The face of the target that the binder covers joins two kinds of chemistry. On one side is a patch of strand and loop, mostly nonpolar, with isoleucine, leucine and prolines. On the other is a short helical stretch running into a loop, where three glutamates surround an exposed phenylalanine. A binder here has to satisfy negative charge and bury greasy surface at once. The target is an IPT/TIG domain-containing protein from Rhodobacterales, and the sequence used may be only one domain of it. Domains of this family have an immunoglobulin-like fold.

The binder is a nanobody, a single antibody domain that makes contact mainly through three loops, CDR1, CDR2 and CDR3. Residues in both chains are numbered sequentially along the sequences shown.

Target sequence: MNIILSPVRLDTQLELFKSGDTLTINGEAFDFSALPAGATLPRAAINCDWIAGDVTRDEAGVLTVPVVLPHGGNAPEETCFPEPLVDVPDGPVELPPYNTEEILE

Starting binder sequence: EVQLVESGGGLVQPGGSLRLSCAASGGTISNHPVGWFRQAPGKEREFVAAIYWSPGITAYADSVKGRFTISADNSKNTAYLQMNSLKPEDTAVYYCAKKRSRYSTDWGQGTLVTVSS

The two are predicted to dock like this:
């Protein structure tokens, strides 16, 4: 499973947990196991505001899930323009930090 | 490091269209994610659109979805942002961005888009 992060300035935090083809988003599970290889699940068919786009499964059977990435006003570059999460292992998903550690002086 | 030069900005009436270009030199645009960001006066810079080459997907901010299209021509080493149905709220300096690594991004100088009657 690959996860594409779409950065958005939001105050709400995000927690992701992956188990196989199931992505749990802030405690709500979304199971994509029924999506066939080479198929697309339109964003409009998904009742989750954290899903940022169409969910796809490639011909090799690999899921790609676009997810909204919330960030603060002092977020680092890794969060403001994040790289995709590739071949995400099961368990808690490590996300780029919401803000940089404070350097306000 | 990649140098990015945006072009195609200008003044346009509401409902109009513009196509922004981002020409890259000193490296390819197809090895790391490429995106467009914008910053309106007095506001924070915000994400607009991106291309992720692996796995080959595009992403859009909700505010532009269905109106803006990001694309690229790798033979010209250039990314594009097609902006349709422009609104006054789209007025901003638009920046092209390319990831260099997880922690660093190359930014263009920006091109001004003004949407006003």
């Amino acid at each position: 499973m690959n996860i594409i992060l779409s950065p958005v300035r939001l105050d709400t935090q995000l927690e992701l947990f992956k188990s196989g083809d199931t992505l749990t988003i802030n405690g709500e599970a979304f199971d994509f196991s029924a999506l066939p290889a080479g198929a697309t699940l339109p964003r409009a068919a998904i009742n989750c505001d954290w899903i940022a786009g169409d969910v796809t499964r490639d011909e090799a059977g690999v899921l790609t899930v676009p997810v909204v990435l919330p960030h603060g006003g002092n977020a680092p570059e890794e969060t403001c323009f994040p790289e995709p999460l590739v071949d995400v292992p099961d368990g808690p998903v490590e996300l780029p930090p919401y803000n940089t550690e404070e350097i306000l002086e | 490091e990649v140098q990015l030069v945006e072009s195609g900005g200008g003044l346009v009436q509401p409902g109009g269209s513009l196509r922004l270009s981002c020409a890259a030199s000193g490296g390819t645009i197809s090895n790391h994610p490429v995106g467009w960001f914008r910053q309106a006066p007095g506001k924070e810079r915000e994400f607009v659109a991106a291309i992720y080459w692996s796995p080959g997907i595009t992403a859009y901010a909700d505010s532009v979805k269905g109106r803006f299209t990001i694309s690229a021509d790798n033979s010209k080493n250039t990314a594009y942002l097609q902006m349709n149905s422009l609104k006054p709220e789209d007025t901003a300096v638009y920046y092209c961005a390319k990831k260099r690594s997880r922690y660093s991004t190359d930014w263009g100088q920006g091109t001004l888009v003004t949407v006003s009657s």

In the starting model, the binder's CDR3 covered the acidic side. Lys99 packed on target Phe81 and its side chain hydrogen-bonded to that residue's backbone. Arg102 formed a salt bridge with target Glu78, and its backbone hydrogen-bonded to target Glu83. Thr105 and the framework residue Trp107 both hydrogen-bonded to target Glu77. In CDR2, Tyr52 and Ile57 lay against target Ile4 on the nonpolar side. The framework contributed Phe37 against target Cys80 and Phe81, Phe47 against target Pro7, and a salt bridge from Glu44 to target Arg9.

The structures are models, and each verdict reports how a structure predictor saw the interface, not what a laboratory measured.

The first mutant carried two changes, His32Arg in CDR1 and Pro55Leu in CDR2. His32 made only slight contact with target Glu83, while Pro55 rested on target Thr64. Together the changes were predicted to improve binding, and the mutant became the working design. Arg32 now formed a salt bridge with Glu83, and Leu55 packed on target Asn2, Ile4 and Pro84. Tyr52 lost a side-chain hydrogen bond to the backbone of target Leu5, and Arg102 lost its backbone bond to Glu83. A likely reason for the net gain is that a positive charge met a glutamate while a larger nonpolar side chain met a nonpolar patch, though the two effects were not separated.

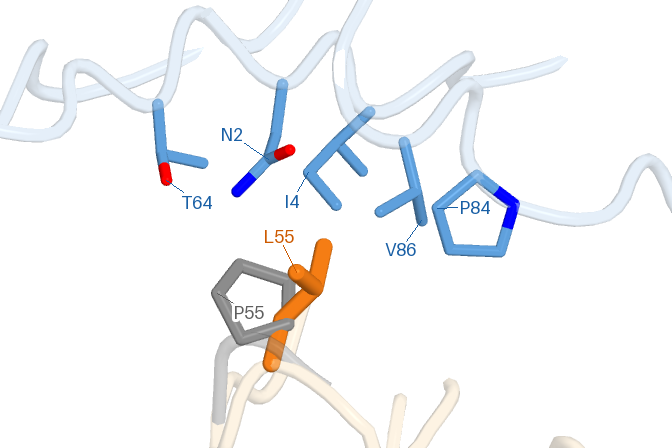
Pro55Leu in close-up, with the old side chain in gray, the new one in orange and target residues Asn2, Ile4, Thr64, Pro84 and Val86 in blue. Throughout, dashed lines are the polar contacts of just the one model drawn; the text follows the consensus of the predictions, so the two can differ.

The next mutant combined Leu55Phe in CDR2 with Ser101Thr in CDR3. Leu55 sat on target Asn2, Ile4 and Pro84; Ser101 only grazed target Glu83. The pair was disfavored by the calculation, so the working design stayed as it was. Phe55 touched the same three residues as leucine had, and Thr101 still only grazed Glu83. Elsewhere, Thr105 gained packing on target Phe81 and Pro33 lost its contact with Glu83. These small shifts do not clearly explain the result, and neither change can be singled out.

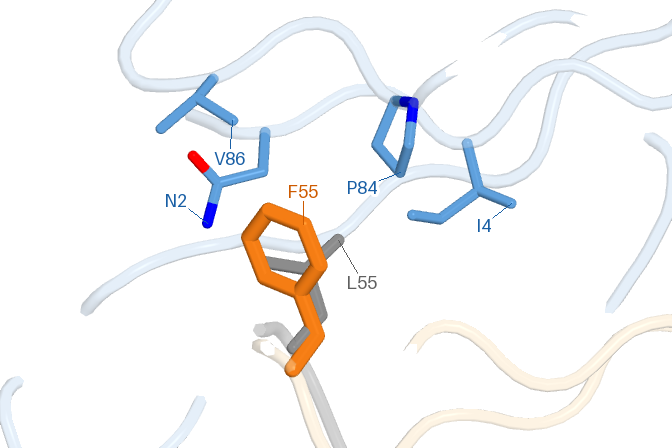
Leu55Phe in close-up, beside target residues Asn2, Ile4, Pro84 and Val86.

Two basic residues of CDR3 were then altered together: Lys99Tyr and Arg102Lys. Lys99 packed on target Phe81 and Glu83 and held the backbone of Phe81 through a side-chain hydrogen bond. Arg102 was paired with target Glu78. The mutant was predicted to impair binding severely and was dropped. The model no longer settled on a way for the binder to dock, so no new contacts can be read. Replacing lysine with tyrosine removed a positive charge from an acidic neighborhood, which may have mattered, but this mutant alone cannot say which change did the harm.

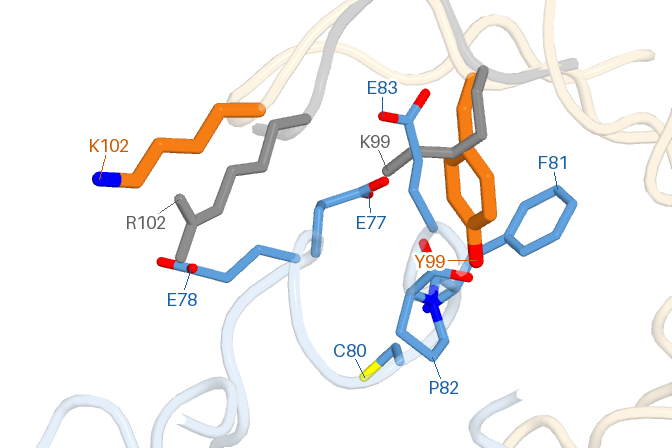
Lys99Tyr and Arg102Lys, laid onto the earlier design's pose, with target residues Glu77, Glu78, Cys80, Phe81, Pro82 and Glu83.

Lys99Tyr was also tried by itself in the working design, with Arg102 left in place. The residue at stake was again the lysine that touched target Phe81 and Glu83. This single change was strongly disfavored by the calculation, and Lys99 was kept. Once more the predicted docking was lost. The result shows that tyrosine at position 99 was enough to cause a large predicted loss; tyrosine is aromatic, like Phe81, but it brings no charge to offer the nearby glutamates.

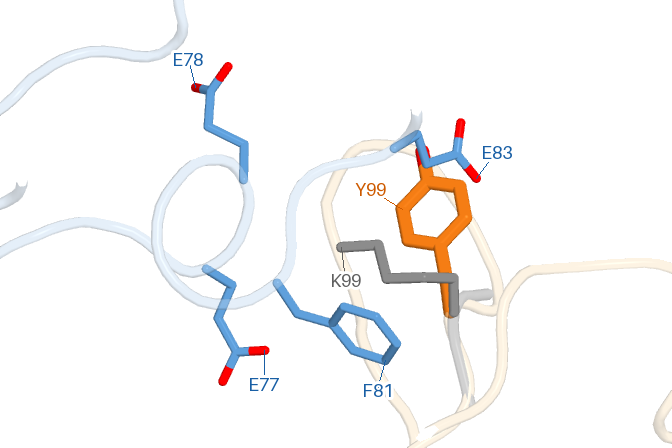
Lys99Tyr alone, laid onto the earlier design's pose, near target residues Glu77, Glu78, Phe81 and Glu83.

Attention moved to CDR1, with Arg32Val and Gly35Leu in one mutant. Arg32 held target Glu83 by a salt bridge, and Gly35 lay at the edge of target Phe81. Binding was predicted to be impaired by a wide margin, and the working design was retained. No dependable placement of the binder remained. Valine cannot pair with a glutamate, and leucine is far bulkier than glycine; either could have contributed.

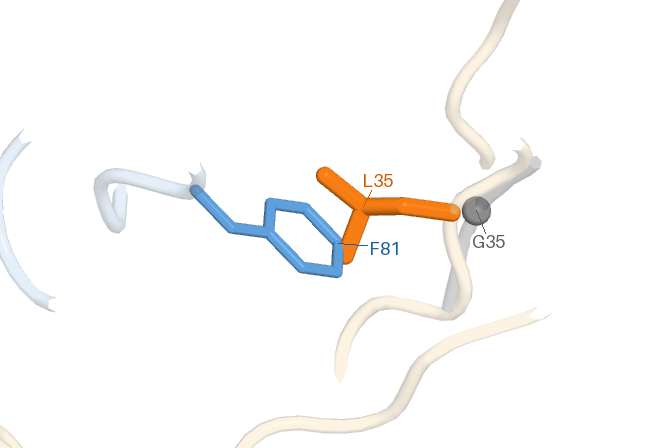
Gly35Leu, laid onto the earlier design's pose, next to target residue Phe81.

Another mutant paired Arg32Tyr in CDR1 with Ala50Leu in CDR2. Arg32 was the partner of target Glu83, and Ala50 was a small contact on target Phe81. The calculation disfavored the pair heavily, and neither change was carried forward. The interface was not confidently reproduced. Tyrosine gave up the positive charge, and leucine put more bulk beside Phe81, but the two effects remain entangled.

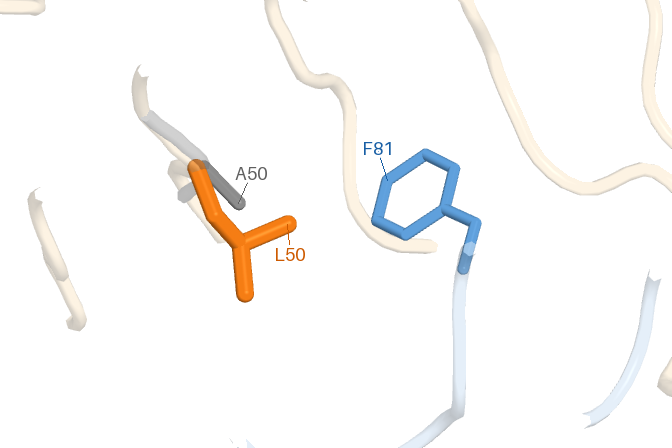
Ala50Leu, laid onto the earlier design's pose, next to target residue Phe81.

In CDR3, Lys99Gly was combined with Ser101Arg, which removed one basic side chain and added another two positions away. Lys99 bridged target Phe81 and Glu83, whereas Ser101 made only marginal contact with Glu83. This mutant, too, was predicted to bind far less well, and it was set aside. Its docking could not be modelled with confidence. Glycine has no side chain to replace lysine's contacts, and the arginine at 101 evidently did not make up for that in the prediction.

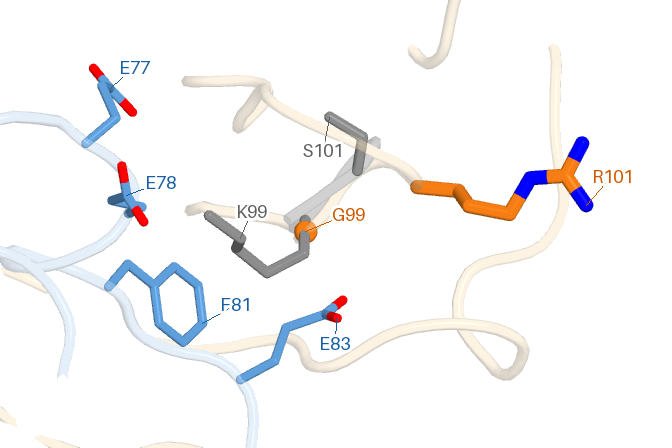
Lys99Gly and Ser101Arg, laid onto the earlier design's pose, with target residues Glu77, Glu78, Phe81 and Glu83.

Thr28Ser and Asn31Gly came next, both in CDR1 and both at positions without steady contact with the target. The mutant was predicted to improve binding, and both changes entered the working design. Neither new residue touched the target. The one listed gain was elsewhere: the backbone of Arg102 again hydrogen-bonded to target Glu83. Any influence of the two changes must have been indirect, and the contacts do not show how it arose or which change mattered.

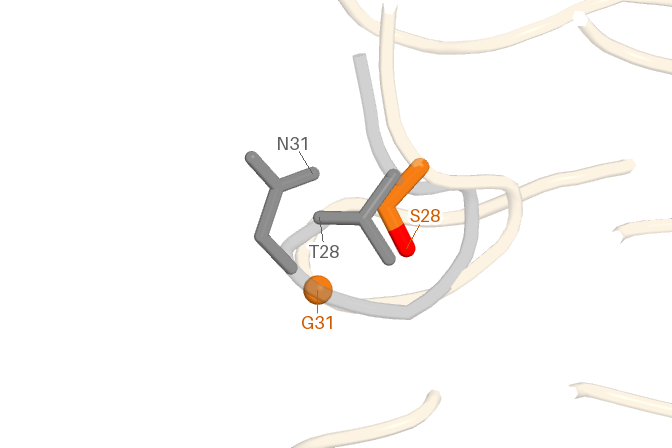
Thr28Ser and Asn31Gly in close-up, where no target residue lies near enough to be drawn.

A single change in CDR2 followed, Ile57Ala. Ile57 packed on target Ile4 and Thr64, and alanine would leave much less side chain there. The calculation favored the change, and it was carried forward. Ala57 made only faint contact with Ile4, and no new contact appeared to offset the loss. The listed contacts therefore do not explain the gain; they show only that the larger side chain was not needed in this model.

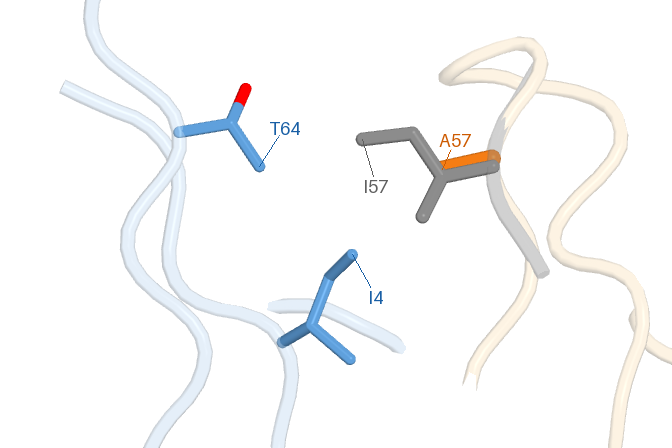
Ile57Ala in close-up, beside target residues Ile4 and Thr64.

CDR1 was then tested with Arg32Lys and Gly35Ser. Lysine would keep the positive charge facing target Glu83, and serine would add a small polar group where Gly35 skirted target Phe81. The mutant was predicted to impair binding greatly, and the working design did not change. No confident docking was recovered. Charge at position 32 was evidently not sufficient in this combination, but whether lysine or serine was at fault is unresolved.

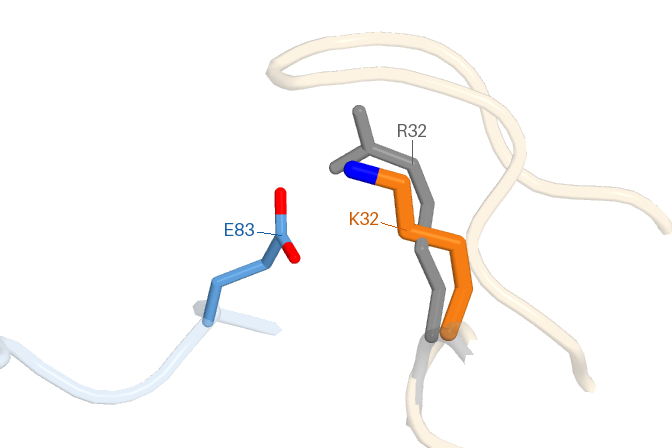
Arg32Lys, laid onto the earlier design's pose, facing target residue Glu83.

The following mutant held Ser101Gly and Arg102Thr, neighbors in CDR3. Ser101 made slight contact with target Glu83. Arg102 used its side chain for the salt bridge with target Glu78 and its backbone for a hydrogen bond to Glu83. The pair was disfavored, though the predicted loss was not among the large ones, and it was not adopted. Thr102 kept the backbone hydrogen bond, and Gly101 still brushed Glu83, but the salt bridge was gone. Loss of that charge pairing is the likeliest reason the contacts offer.

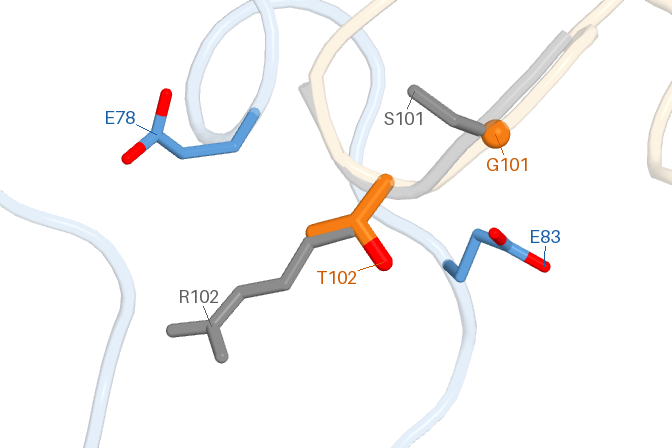
Ser101Gly and Arg102Thr in close-up, with target residues Glu78 and Glu83.

Ala97Gly was joined to Lys99Tyr in the next CDR3 mutant. Ala97 packed on target Phe81, and Lys99 engaged both Phe81 and Glu83. Predicted binding fell sharply, and the mutant was rejected. The docking was again uncertain. Since Lys99Tyr had been strongly disfavored alone, it could account for the result, which leaves little to learn about glycine at position 97.

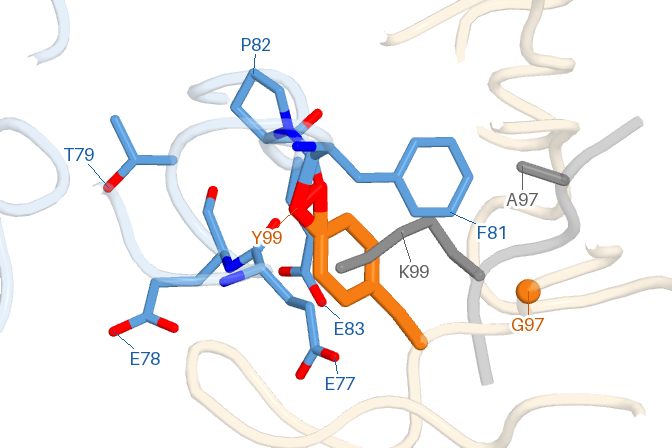
Ala97Gly and Lys99Tyr in close-up, with target residues Glu77, Glu78, Thr79, Phe81, Pro82 and Glu83.

Arg32Tyr returned with a different partner, Ala50Met. As before, Arg32 was paired with target Glu83 and Ala50 lay on target Phe81. The calculation disfavored this mutant by a large margin, and the working design stood. No trustworthy set of contacts emerged. Methionine is longer than alanine and tyrosine lacks arginine's charge, so the result could reflect either change or both.

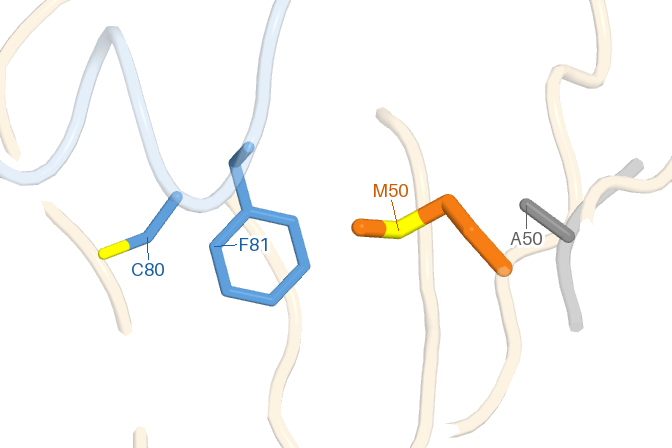
Ala50Met in close-up, beside target residues Cys80 and Phe81.

Arg32Tyr was also combined with Tyr52Phe, which removes only a hydroxyl group in CDR2. Tyr52 packed on target Ile4 and Pro84 and at this stage had no listed hydrogen bond. The mutant was predicted to bind much more weakly and was not kept. Here the docking did hold: Phe52 packed on the same two residues, and Tyr32 packed on Glu83 without a salt bridge. The lost charge pairing at position 32 is the clearest difference, although a part played by Phe52 cannot be excluded.

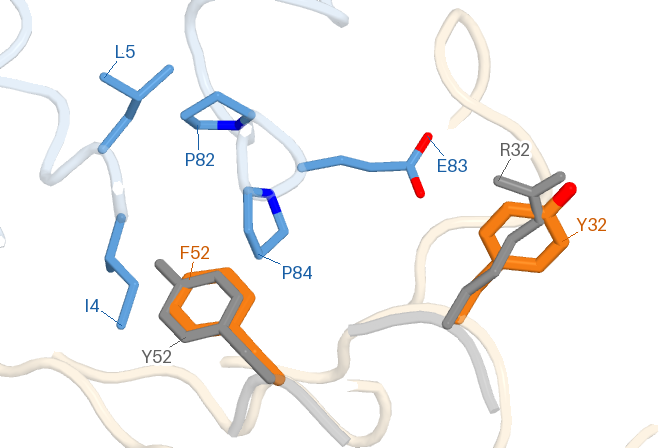
Arg32Tyr and Tyr52Phe in close-up, with target residues Ile4, Leu5, Pro82, Glu83 and Pro84.

Ala97Ser and Arg102Leu made up the next mutant. Ala97 was a small nonpolar contact on target Phe81; Arg102 bridged target Glu78 and Glu83. Binding was predicted to suffer badly, and both changes were discarded. Ser97 still packed on Phe81, and Tyr52 regained its hydrogen bond to the backbone of target Leu5. Leu102, however, merely lay against the two glutamates. A nonpolar side chain is a poor match for negative charge, which probably contributed.

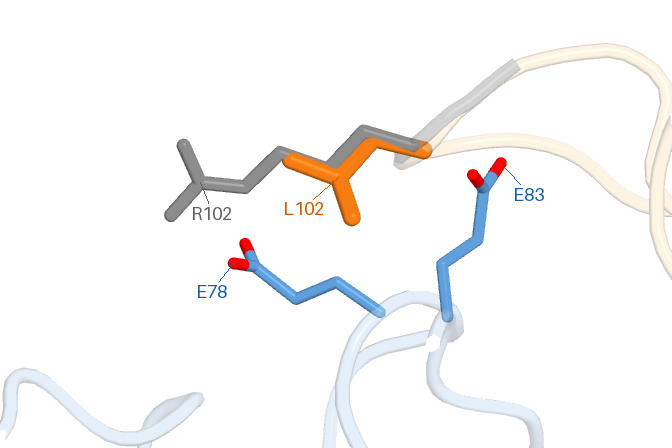
Arg102Leu in close-up, beside target residues Glu78 and Glu83.

Arg102Leu appeared again, this time with Pro33Leu in CDR1. Pro33 packed on target Phe81 and Glu83, and Arg102 had the same two glutamate contacts as before. The outcome was a large predicted impairment, and the working design was left alone. Leu33 kept both of proline's contacts, while Leu102 retained only packing on Glu78. Lys99 gained a hydrogen bond to the backbone of target Glu77, and Thr105 gained packing on Phe81, but Ala50 lost its contact there. The missing salt bridge is again a plausible cause, with the effect of Leu33 unknown.

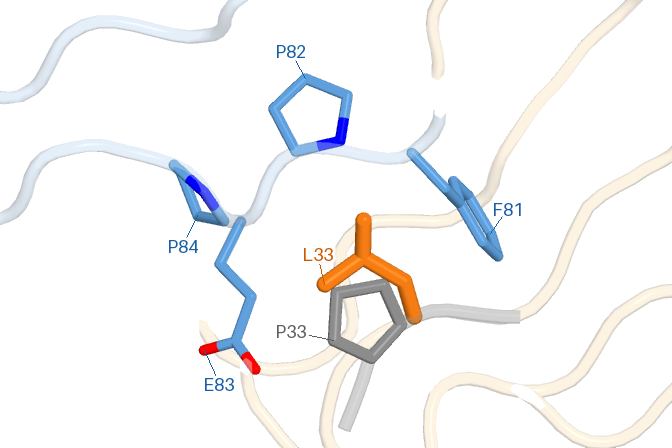
Pro33Leu in close-up, with target residues Phe81, Pro82, Glu83 and Pro84.

Lys99Ser tested position 99 alone once more, with a small polar side chain in place of the long basic one. Lys99 still packed on target Phe81 and Glu83 and hydrogen-bonded to the Phe81 backbone. The change was strongly disfavored by the calculation, and lysine remained. Ser99 kept only the packing on Phe81. Pro33 also lost its contact with Glu83, and Ala50 lost its contact with Phe81. Serine is probably too short, and lacks the charge, to replace lysine here.

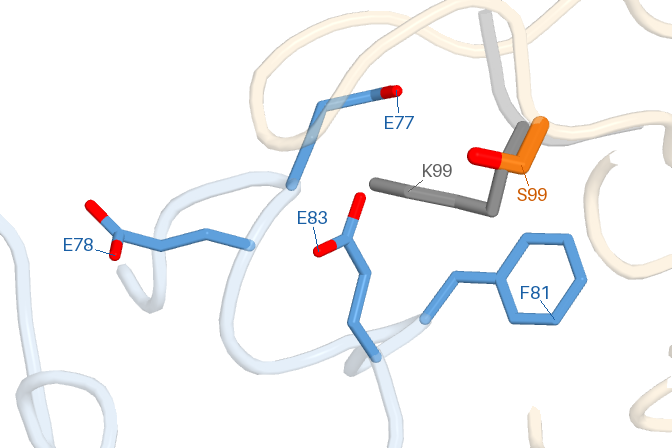
Lys99Ser in close-up, near target residues Glu77, Glu78, Phe81 and Glu83.

Tyr52Leu in CDR2 was paired with Ala97Phe in CDR3. Tyr52 covered target Ile4 and Pro84, and Ala97 was the small contact on target Phe81. The mutant was predicted to impair binding severely, and it went no further. The model could not place the binder reliably. Phenylalanine is much larger than alanine, and leucine lacks tyrosine's aromatic ring; their separate effects are unknown.

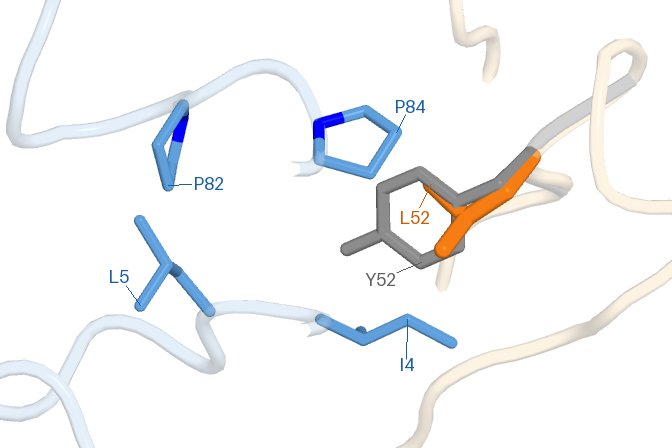
Tyr52Leu, laid onto the earlier design's pose, with target residues Ile4, Leu5, Pro82 and Pro84.

The last mutant brought back Leu55Phe, now with Ser104Ala in CDR3. Leu55 packed on target Asn2, Ile4 and Pro84, and Ser104 had no steady contact with the target. The pair was disfavored by a wide margin, so neither change was accepted. Phe55 again reached the same three residues, and the binder's Arg45 even gained a salt bridge with target Glu77. The contacts do not account for so large a predicted loss.

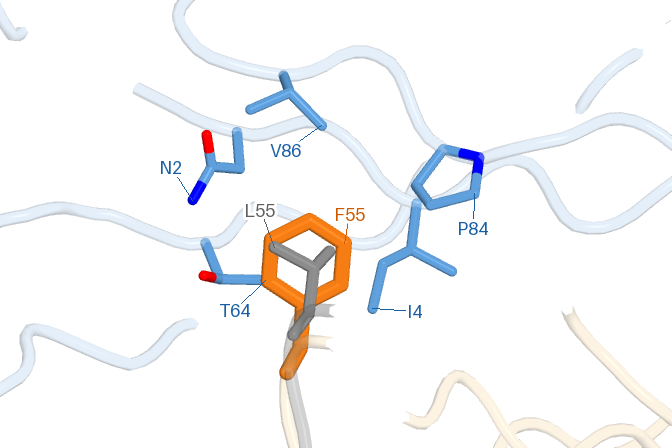
Leu55Phe in close-up, beside target residues Asn2, Ile4, Thr64, Pro84 and Val86.

The best design overall was therefore the one that carried His32Arg, Pro55Leu, Thr28Ser, Asn31Gly and Ile57Ala. It was predicted to be far better than the starting binder, with a confidently modelled interface. That model also showed Lys65, in the framework, hydrogen-bonding to the backbone of target Ala52.

Final binder sequence: EVQLVESGGGLVQPGGSLRLSCAASGGSISGRPVGWFRQAPGKEREFVAAIYWSLGATAYADSVKGRFTISADNSKNTAYLQMNSLKPEDTAVYYCAKKRSRYSTDWGQGTLVTVSS

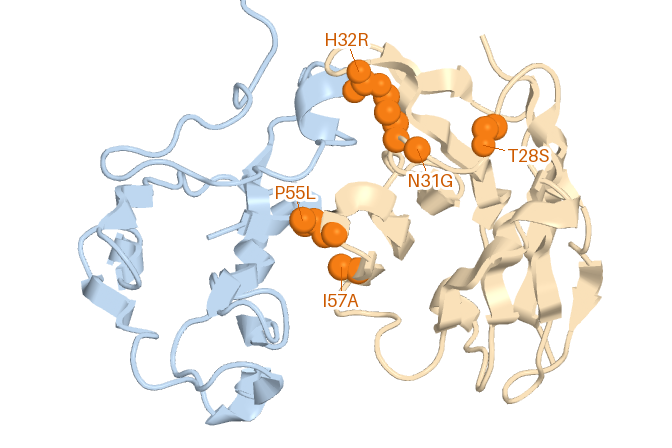
The whole final complex, with the target in pale blue, the binder in pale orange and the side chains that differ from the start as orange spheres.

What this target wants, as far as the predictions go, is positive charge placed against its glutamates and a close nonpolar fit beside them. The firmest lesson concerns position 99. Lysine there reached both target Phe81 and Glu83, and tyrosine and serine were each strongly disfavored on their own; glycine also fared badly, alongside another change. The predictions favor arginine at 32, facing Glu83, and at 102, facing Glu78. Every replacement tested at those two positions was disfavored, but always in company, so the cost of each remains uncertain. Even lysine at 32 should not be assumed equivalent.

Around Phe81, the predictions favor keeping Gly35, Ala50 and Ala97 small. Larger residues at these positions appeared only in disfavored mutants, though never alone. On the nonpolar side, Tyr52 and Leu55 suit target Ile4 and Pro84. Phenylalanine at 55 is best avoided, since both pairs containing it were disfavored despite unchanged local contacts. Position 57, by contrast, tolerated trimming to alanine, and that single change was favored. The broader caution is that a matching contact list does not guarantee a good prediction, and a lost contact does not always hurt.